The target was a lasso peptide biosynthesis PqqD family chaperone from Actinomycetes.

Target sequence: MIVRLRSTVTIADTEDGVVLLDRRTGRYFQLNVTGSQILRTLLDGSTIDAAVTALTASHGIGQDRARADVGKLIDRLSRARLVAVS

Starting nanobody, numbered sequentially along the chain: QVQLVESGGGSVQAGGSLRLSCAASGYTYKIHAMAWFRQAPGKGDERVAVIFLSAGLINYADSVKGRFTISQDNAKNTVYLQMNSLKPEDTALYYCASPGRGDLEIKFNNWGQGTQVTVSS

This is the structural model for those sequences.
Amino acid sequence: MIVRLRSTVTIADTEDGVVLLDRRTGRYFQLNVTGSQILRTLLDGSTIDAAVTALTASHGIGQDRARADVGKLIDRLSRARLVAVS
Amino acid sequence: QVQLVESGGGSVQAGGSLRLSCAASGYTYKIHAMAWFRQAPGKGDERVAVIFLSAGLINYADSVKGRFTISQDNAKNTVYLQMNSLKPEDTALYYCASPGRGDLEIKFNNWGQGTQVTVSS
Repeated sequence: MIVRLRSTVTIADTEDGVVLLDRRTGRYFQLNVTGSQILRTLLDGSTIDAAVTALTASHGIGQDRARADVGKLIDRLSRARLVAVS
Repeated sequence: QVQLVESGGGSVQAGGSLRLSCAASGYTYKIHAMAWFRQAPGKGDERVAVIFLSAGLINYADSVKGRFTISQDNAKNTVYLQMNSLKPEDTALYYCASPGRGDLEIKFNNWGQGTQVTVSS
């Protein structure tokens, strides 16, 4: 499984996370520290399992909760047309 | 209660300059971005410029790029729009906007009453 930013999406770091600009629509989106960690892990080429493991280690939450959070983020980003999943 | 107050509008001849100001107050949450919009007669709203206050990320509409500059005064919650080389097509009601309390998408749903800019040829 590979998660990539869509080619029209620009990412920029902020103090509190990241901002995404969809240049096609002019829409802006933001992620907090946790969401930014998940996204950057996935964009680095890591698997969903690796992203889940990293999240459990960073935030001290159970694997089932972390997997749900990762899945929810991917779904929200995909529905917003910010990422492509293959 | 969020309040946005624009100032600095007026009439100017083509080729002239104006500087708009937007003072923001009444937020109960951190404001990450501000935008300038304009509404010309008979046209919909156009987002002219966006600034992300802490990151320094700035974006302009193609129609104003190179002529307009958005900036901020960190000490005063004030955002400016410097408008140079004005054209009659820039005639519009200009208003600033800020995000509401946000989820994933940043939506500019707080706005002021605006300040009129009129550019004559």

All structures and binding outcomes here were predicted by computation, and none was measured.

The first mutant, K30R with L104F and I106H, seemed in the prediction to hurt binding badly. In the starting nanobody, K30 in CDR1 formed salt bridges with target E15 and D16. In CDR3, L104 packed against target F29, R76 and L77, and I106 lay along target Y28, F29 and Q30. The mutant could not be placed reliably on the target, so contacts offered no explanation, and the start remained the reference.

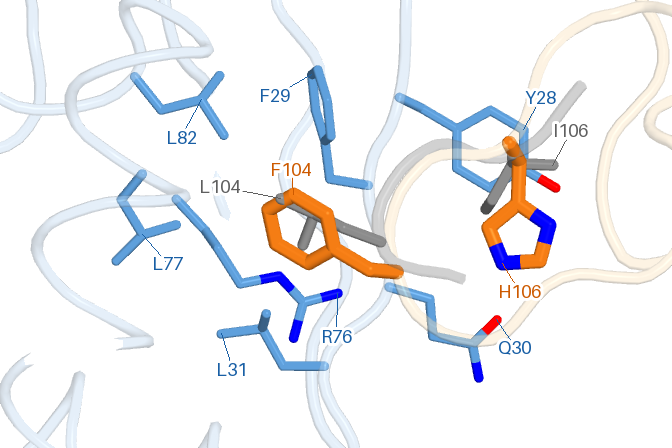
L104F and I106H near target Y28, F29, Q30 and R76, with old side chains gray, new ones orange and target residues blue. Here and below, any dashes link polar atoms that lie close in one sampled model; a bond that most other predictions lack is treated as absent in the text.

For H32W with F52V, predicted binding deteriorated relative to the reference. In CDR1, W32 packed against target V19 and Q30 and hydrogen-bonded to Q30, where histidine had made only marginal contact. In CDR2, V52 still reached target V19 and Y28, but A55 lost target T14. A smaller side chain at 52 may have covered that surface less well, or tryptophan may have been too bulky.

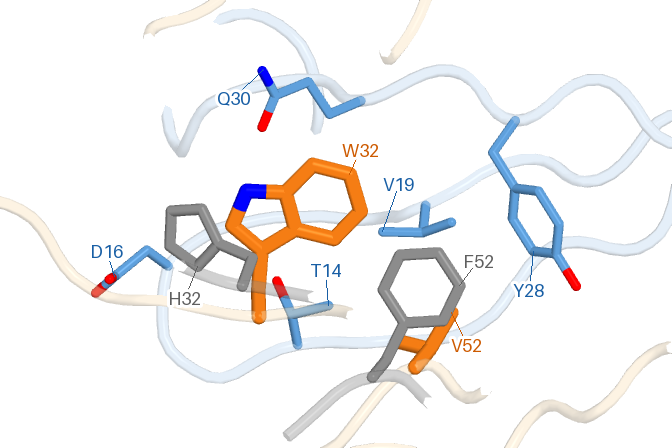
F52V and H32W with target D16, V19, Y28 and Q30.

H32L with I106V looked like an upgrade in the model and became the reference. L32 only grazed target Q30. V106 kept isoleucine's packing and its backbone hydrogen bond to target Y28, while L57 in CDR2 gained contact with target V19. Valine suits strand pairing and may have fitted more neatly, but these small changes did not clearly explain the gain.

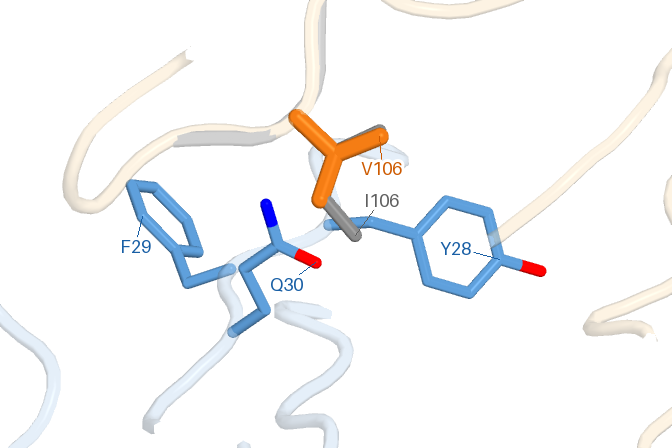
I106V beside target Y28, F29 and Q30.

With S54N and L104F in place, the nanobody was predicted to bind more tightly, and both were carried forward. Position 54 in CDR2 stayed on the fringe, near target E15. Leucine at 104 had been packing against target F29 and R76; phenylalanine also reached L31, L77 and A80, keeping the backbone bond to Q30. Better filling of this largely hydrophobic pocket between strand and helix was the likely benefit. It also suggested that the first mutant had suffered from K30R, I106H or the combination.

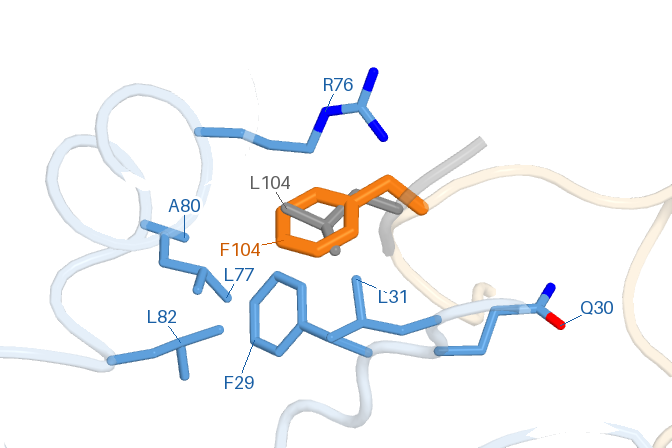
L104F among target F29, L31, R76, L77 and A80.

L32F with N59Y greatly weakened predicted binding. F32 added target V19 to leucine's contact with Q30. In CDR2, Y59 packed against target L21 and R23, where asparagine had only brushed L21 and Y28. The added contacts did not account for the loss, though the larger rings may have crowded the interface.

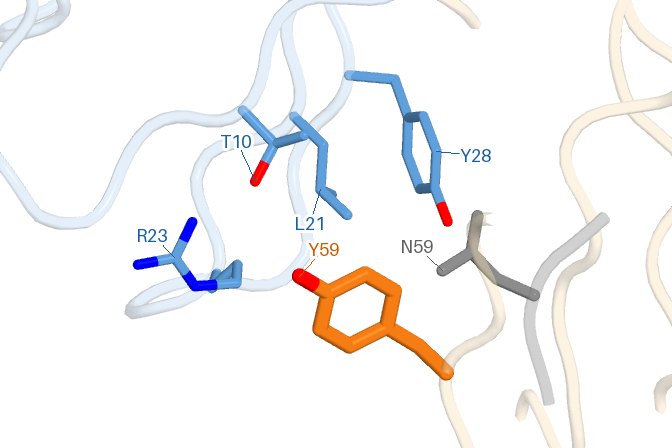
N59Y near target L21, R23 and Y28.

Y29D with K30S, both in CDR1, appeared to hurt modelled binding. Position 29 had no stable target contact either way, but serine at 30 gave up the salt bridges to target E15 and D16. Removing a positive charge and adding a negative one probably suited this acidic target loop poorly.

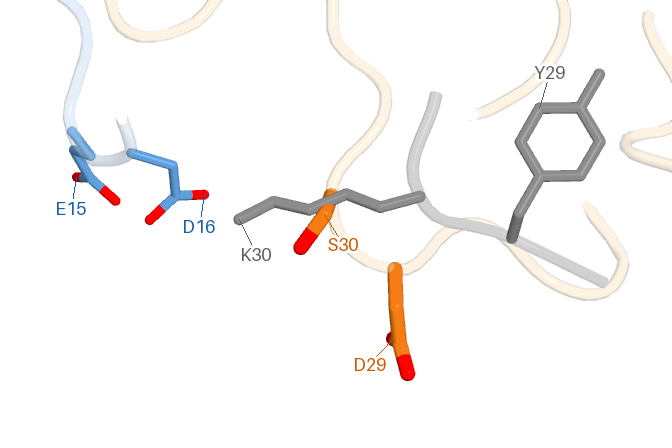
K30S and Y29D with target E15 and D16.

For T28I with D103G, predicted binding persisted about unchanged, and the reference stayed. Position 28 in CDR1 made no lasting target contact. D103 in CDR3 had paired with target R76 at the start, but by now offered only a backbone hydrogen bond to target Q30, which glycine preserved. G102 gained a bond to Q30 as well, while K30 lost target D16.

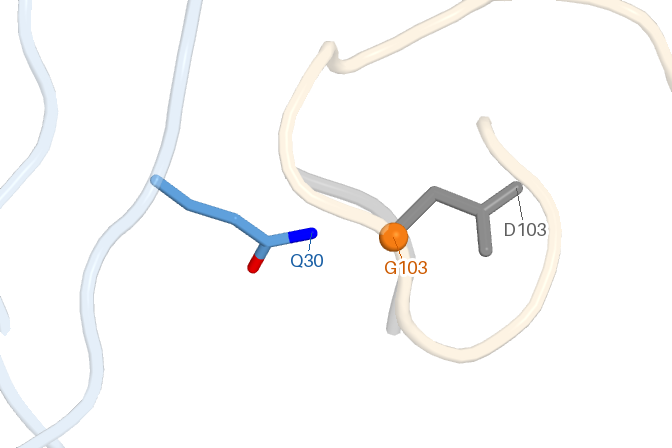
D103G beside target Q30.

Three CDR3 mutations, P99A, G100L and D103G, together looked like a computed upgrade and formed the new reference. Position 99 stayed off the target and G103 slipped to the edge of target Q30, but the backbones of L100 and G102 now hydrogen-bonded to that residue. R101 took over from K30 in pairing with target E15 and D16. The loop had apparently settled into a better shape, which D103G had not delivered alongside T28I.

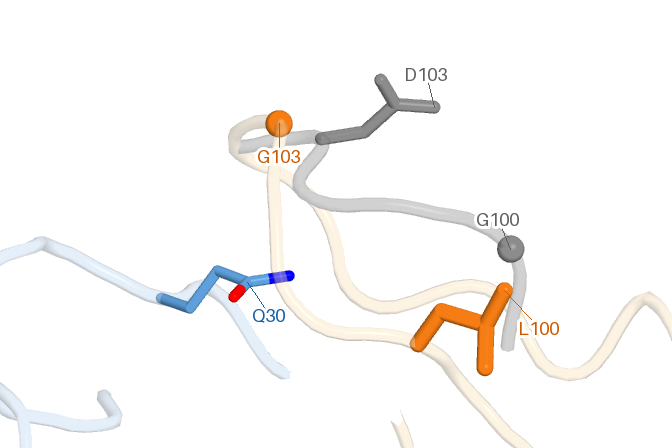
D103G and G100L around target Q30.

With A55P and N59L in CDR2, the nanobody was expected to bind more loosely. P55 retained alanine's contact with target T14, and L59 packed more fully on target L21 and Y28. Despite some gains elsewhere, L57 lost target V19 and R101 lost target E15. Rigid proline may have shifted the loop, although N59L could also have been responsible.

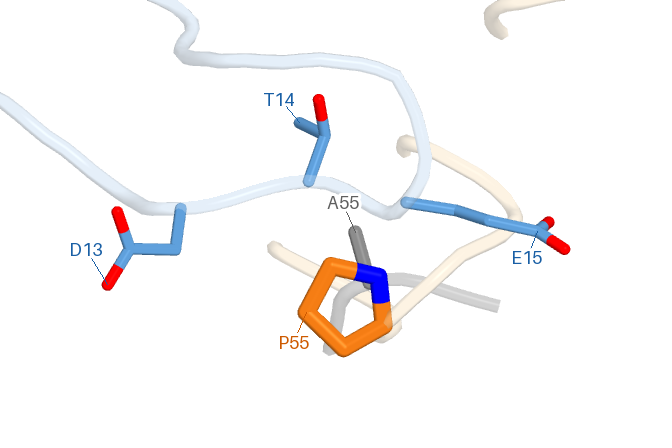
A55P near target D13, T14 and E15.

L32V with F104E sharply weakened predicted binding. V32 hardly reached target Q30. E104 formed a salt bridge with target R76, but of the ring's packing against F29, L31, R76, L77, A80 and L82, only L31 remained. L100 and G102 lost their bonds to target Q30, and R101 lost target E15. A charge pair was probably poor compensation for emptying a hydrophobic pocket.

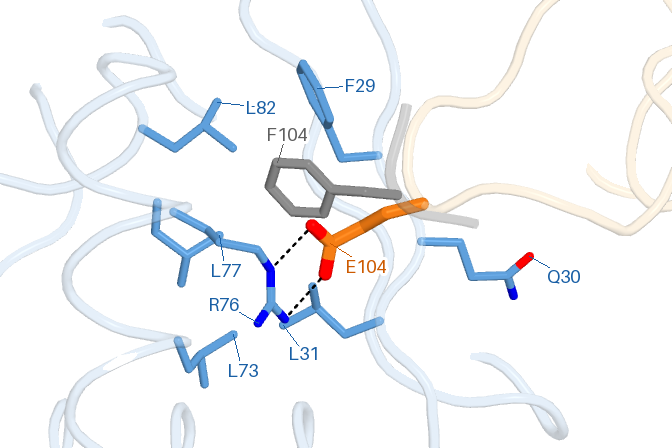
F104E among target F29, L31, R76, L77 and L82.

The combination of F52W, A55T and E105R seemed to do major harm to modelled binding. W52 and T55 kept their predecessors' target partners. In CDR3, however, E105 had formed a salt bridge with target R27, and arginine put a like charge there instead. Repulsion was the most plausible cause, though the mutations were not tested separately.

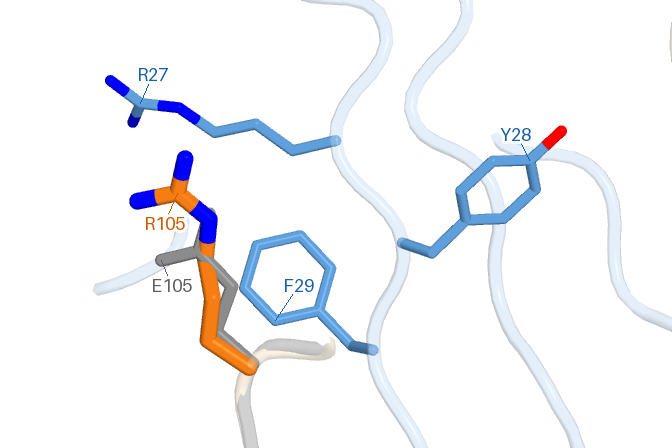
E105R beside target R27, Y28 and F29.

For F104I with V106I, predicted binding deteriorated steeply. I106 made the same contacts as valine, whereas I104 packed only on target L31. The bonds from L100 and G102 to target Q30 disappeared too, as did the pairing of R101 with target E15. Hydrophobicity alone seemed insufficient at 104, where the short, branched side chain could not span the pocket.

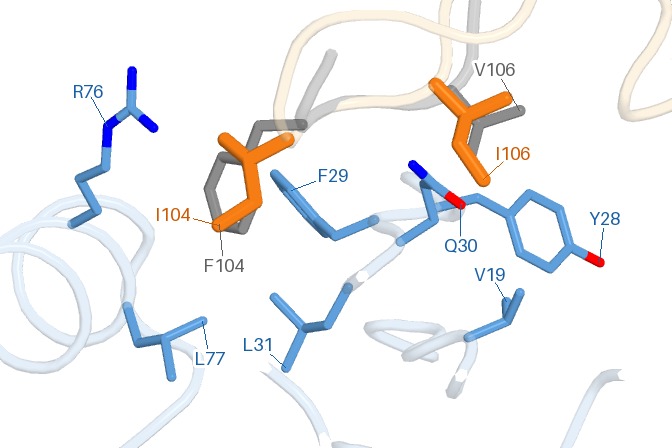
F104I and V106I with target Y28, F29, L31, R76 and L77.

L57R with V106L looked like a downgrade in the model. R57 kept target A12 but lost V19, and L106 kept its backbone pairing but lost target F29. Both had given up hydrophobic packing on the target's strands, so either could have contributed.

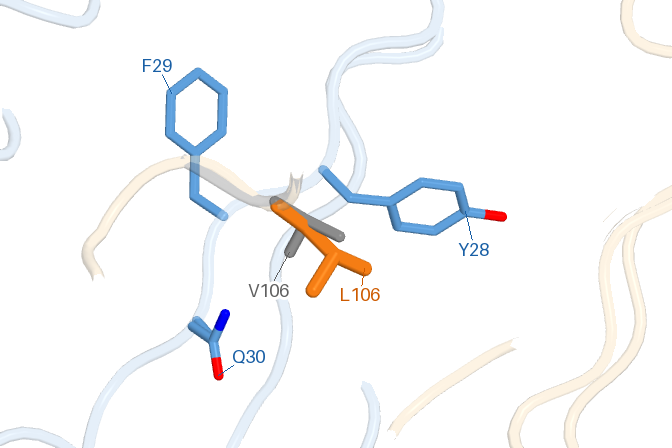
V106L beside target Y28, F29 and Q30.

With L57F and F104L, the nanobody's predicted hold on the target loosened. F57 added target Y28 to its contacts, but L104 packed only against target F29 and R76. L100 and G102 again lost target Q30, and R101 lost target E15, suggesting that the ring at 104 also steadied the surrounding loop.

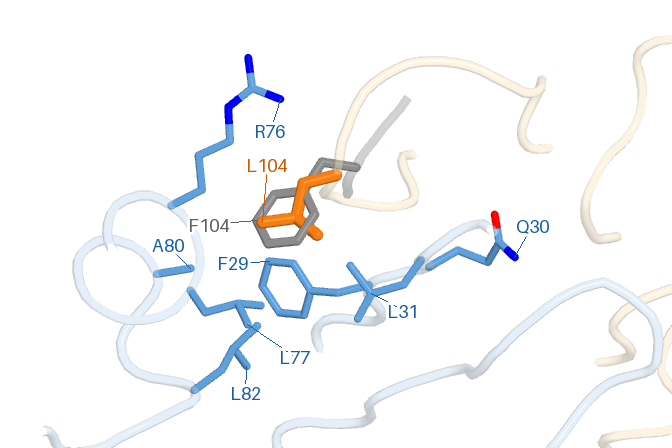
F104L among target F29, L31, R76, L77 and A80.

L32F with E105I severely weakened computed binding. F32 again reached target V19 and Q30, while I105 kept target F29 but could not form the salt bridge to R27. The lost charge pair was a likely cost, yet L32F had already appeared in another large drop and may have shared the blame.

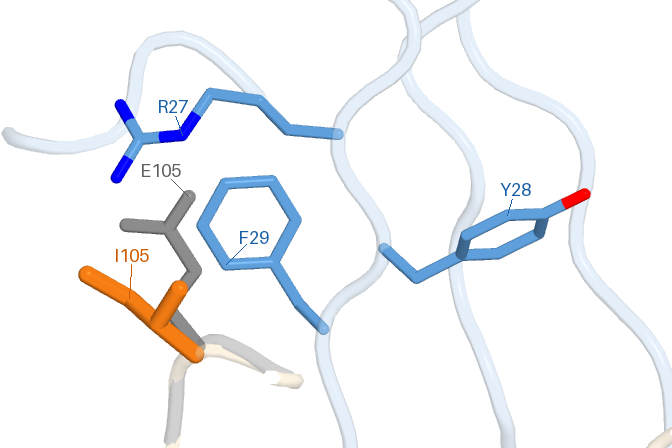
E105I beside target R27, Y28 and F29.

N54Y with L100N seemed to matter little for predicted binding, and the reference was kept. Y54 only brushed target E15, as asparagine had. N100 retained the hydrogen bond to target Q30, which came from the backbone and so evidently did not need leucine.

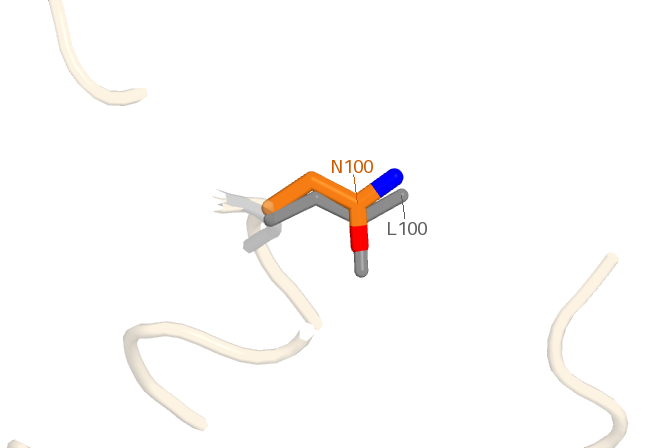
L100N, with no target residue near enough to be drawn.

For N54H, G102S and F104P together, modelled binding fell far below the reference. H54 remained peripheral, and S102 lost glycine's backbone bond to target Q30. P104 kept a backbone bond to Q30 but none of the pocket packing, probably the main cost, although serine may also have strained the loop.

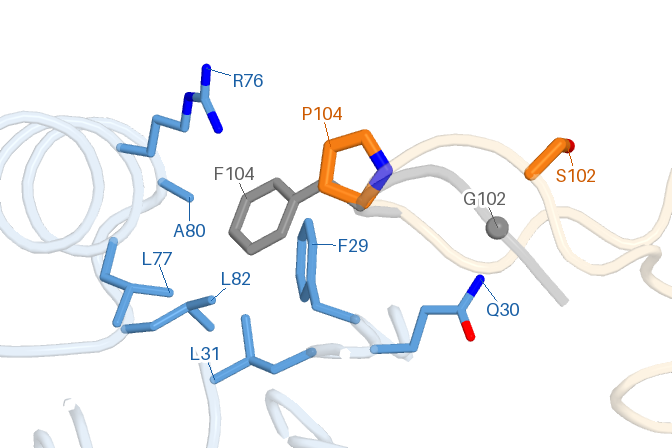
F104P and G102S with target F29, Q30, L31, R76 and L77.

The best design carried H32L, S54N, P99A, G100L, D103G, L104F and I106V. It had a confidently modelled interface and was predicted to bind far better than the start.

Final sequence: QVQLVESGGGSVQAGGSLRLSCAASGYTYKILAMAWFRQAPGKGDERVAVIFLNAGLINYADSVKGRFTISQDNAKNTVYLQMNSLKPEDTALYYCASALRGGFEVKFNNWGQGTQVTVSS

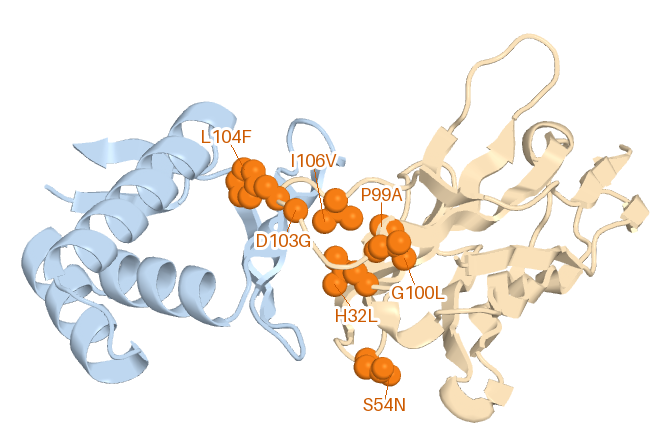
The final complex, with the target pale blue, the nanobody pale orange and side chains differing from the start as orange spheres.

The predictions favored a CDR3 that paired with the target strand at Y28 and Q30 through the backbones of nanobody residues 104 and 106, with further bonds to Q30 from 100 and 102. Phenylalanine suited 104, filling the pocket of target F29, L31, R76, L77, A80 and L82, and compact valine suited 106. Complementary charges flanked this core: nanobody E105 against target R27, and R101 against target E15 and D16. Nanobody V50, F52 and L57 supplied hydrophobic cover for target A12, V19 and Y28, while A55 rested on target T14 and framework R47 contacted target G26 and Y28. Leucine was preferred at 32, whereas 54 and 100 appeared tolerant.

The predictions disfavored smaller or charged residues at 104, loss of the acid at 105, aromatic bulk at 32, larger side chains at 59, and leaving the target's acidic loop without a basic partner. Because mutations always came in groups, these preferences were inferences, firmest where a pattern recurred, as at 104.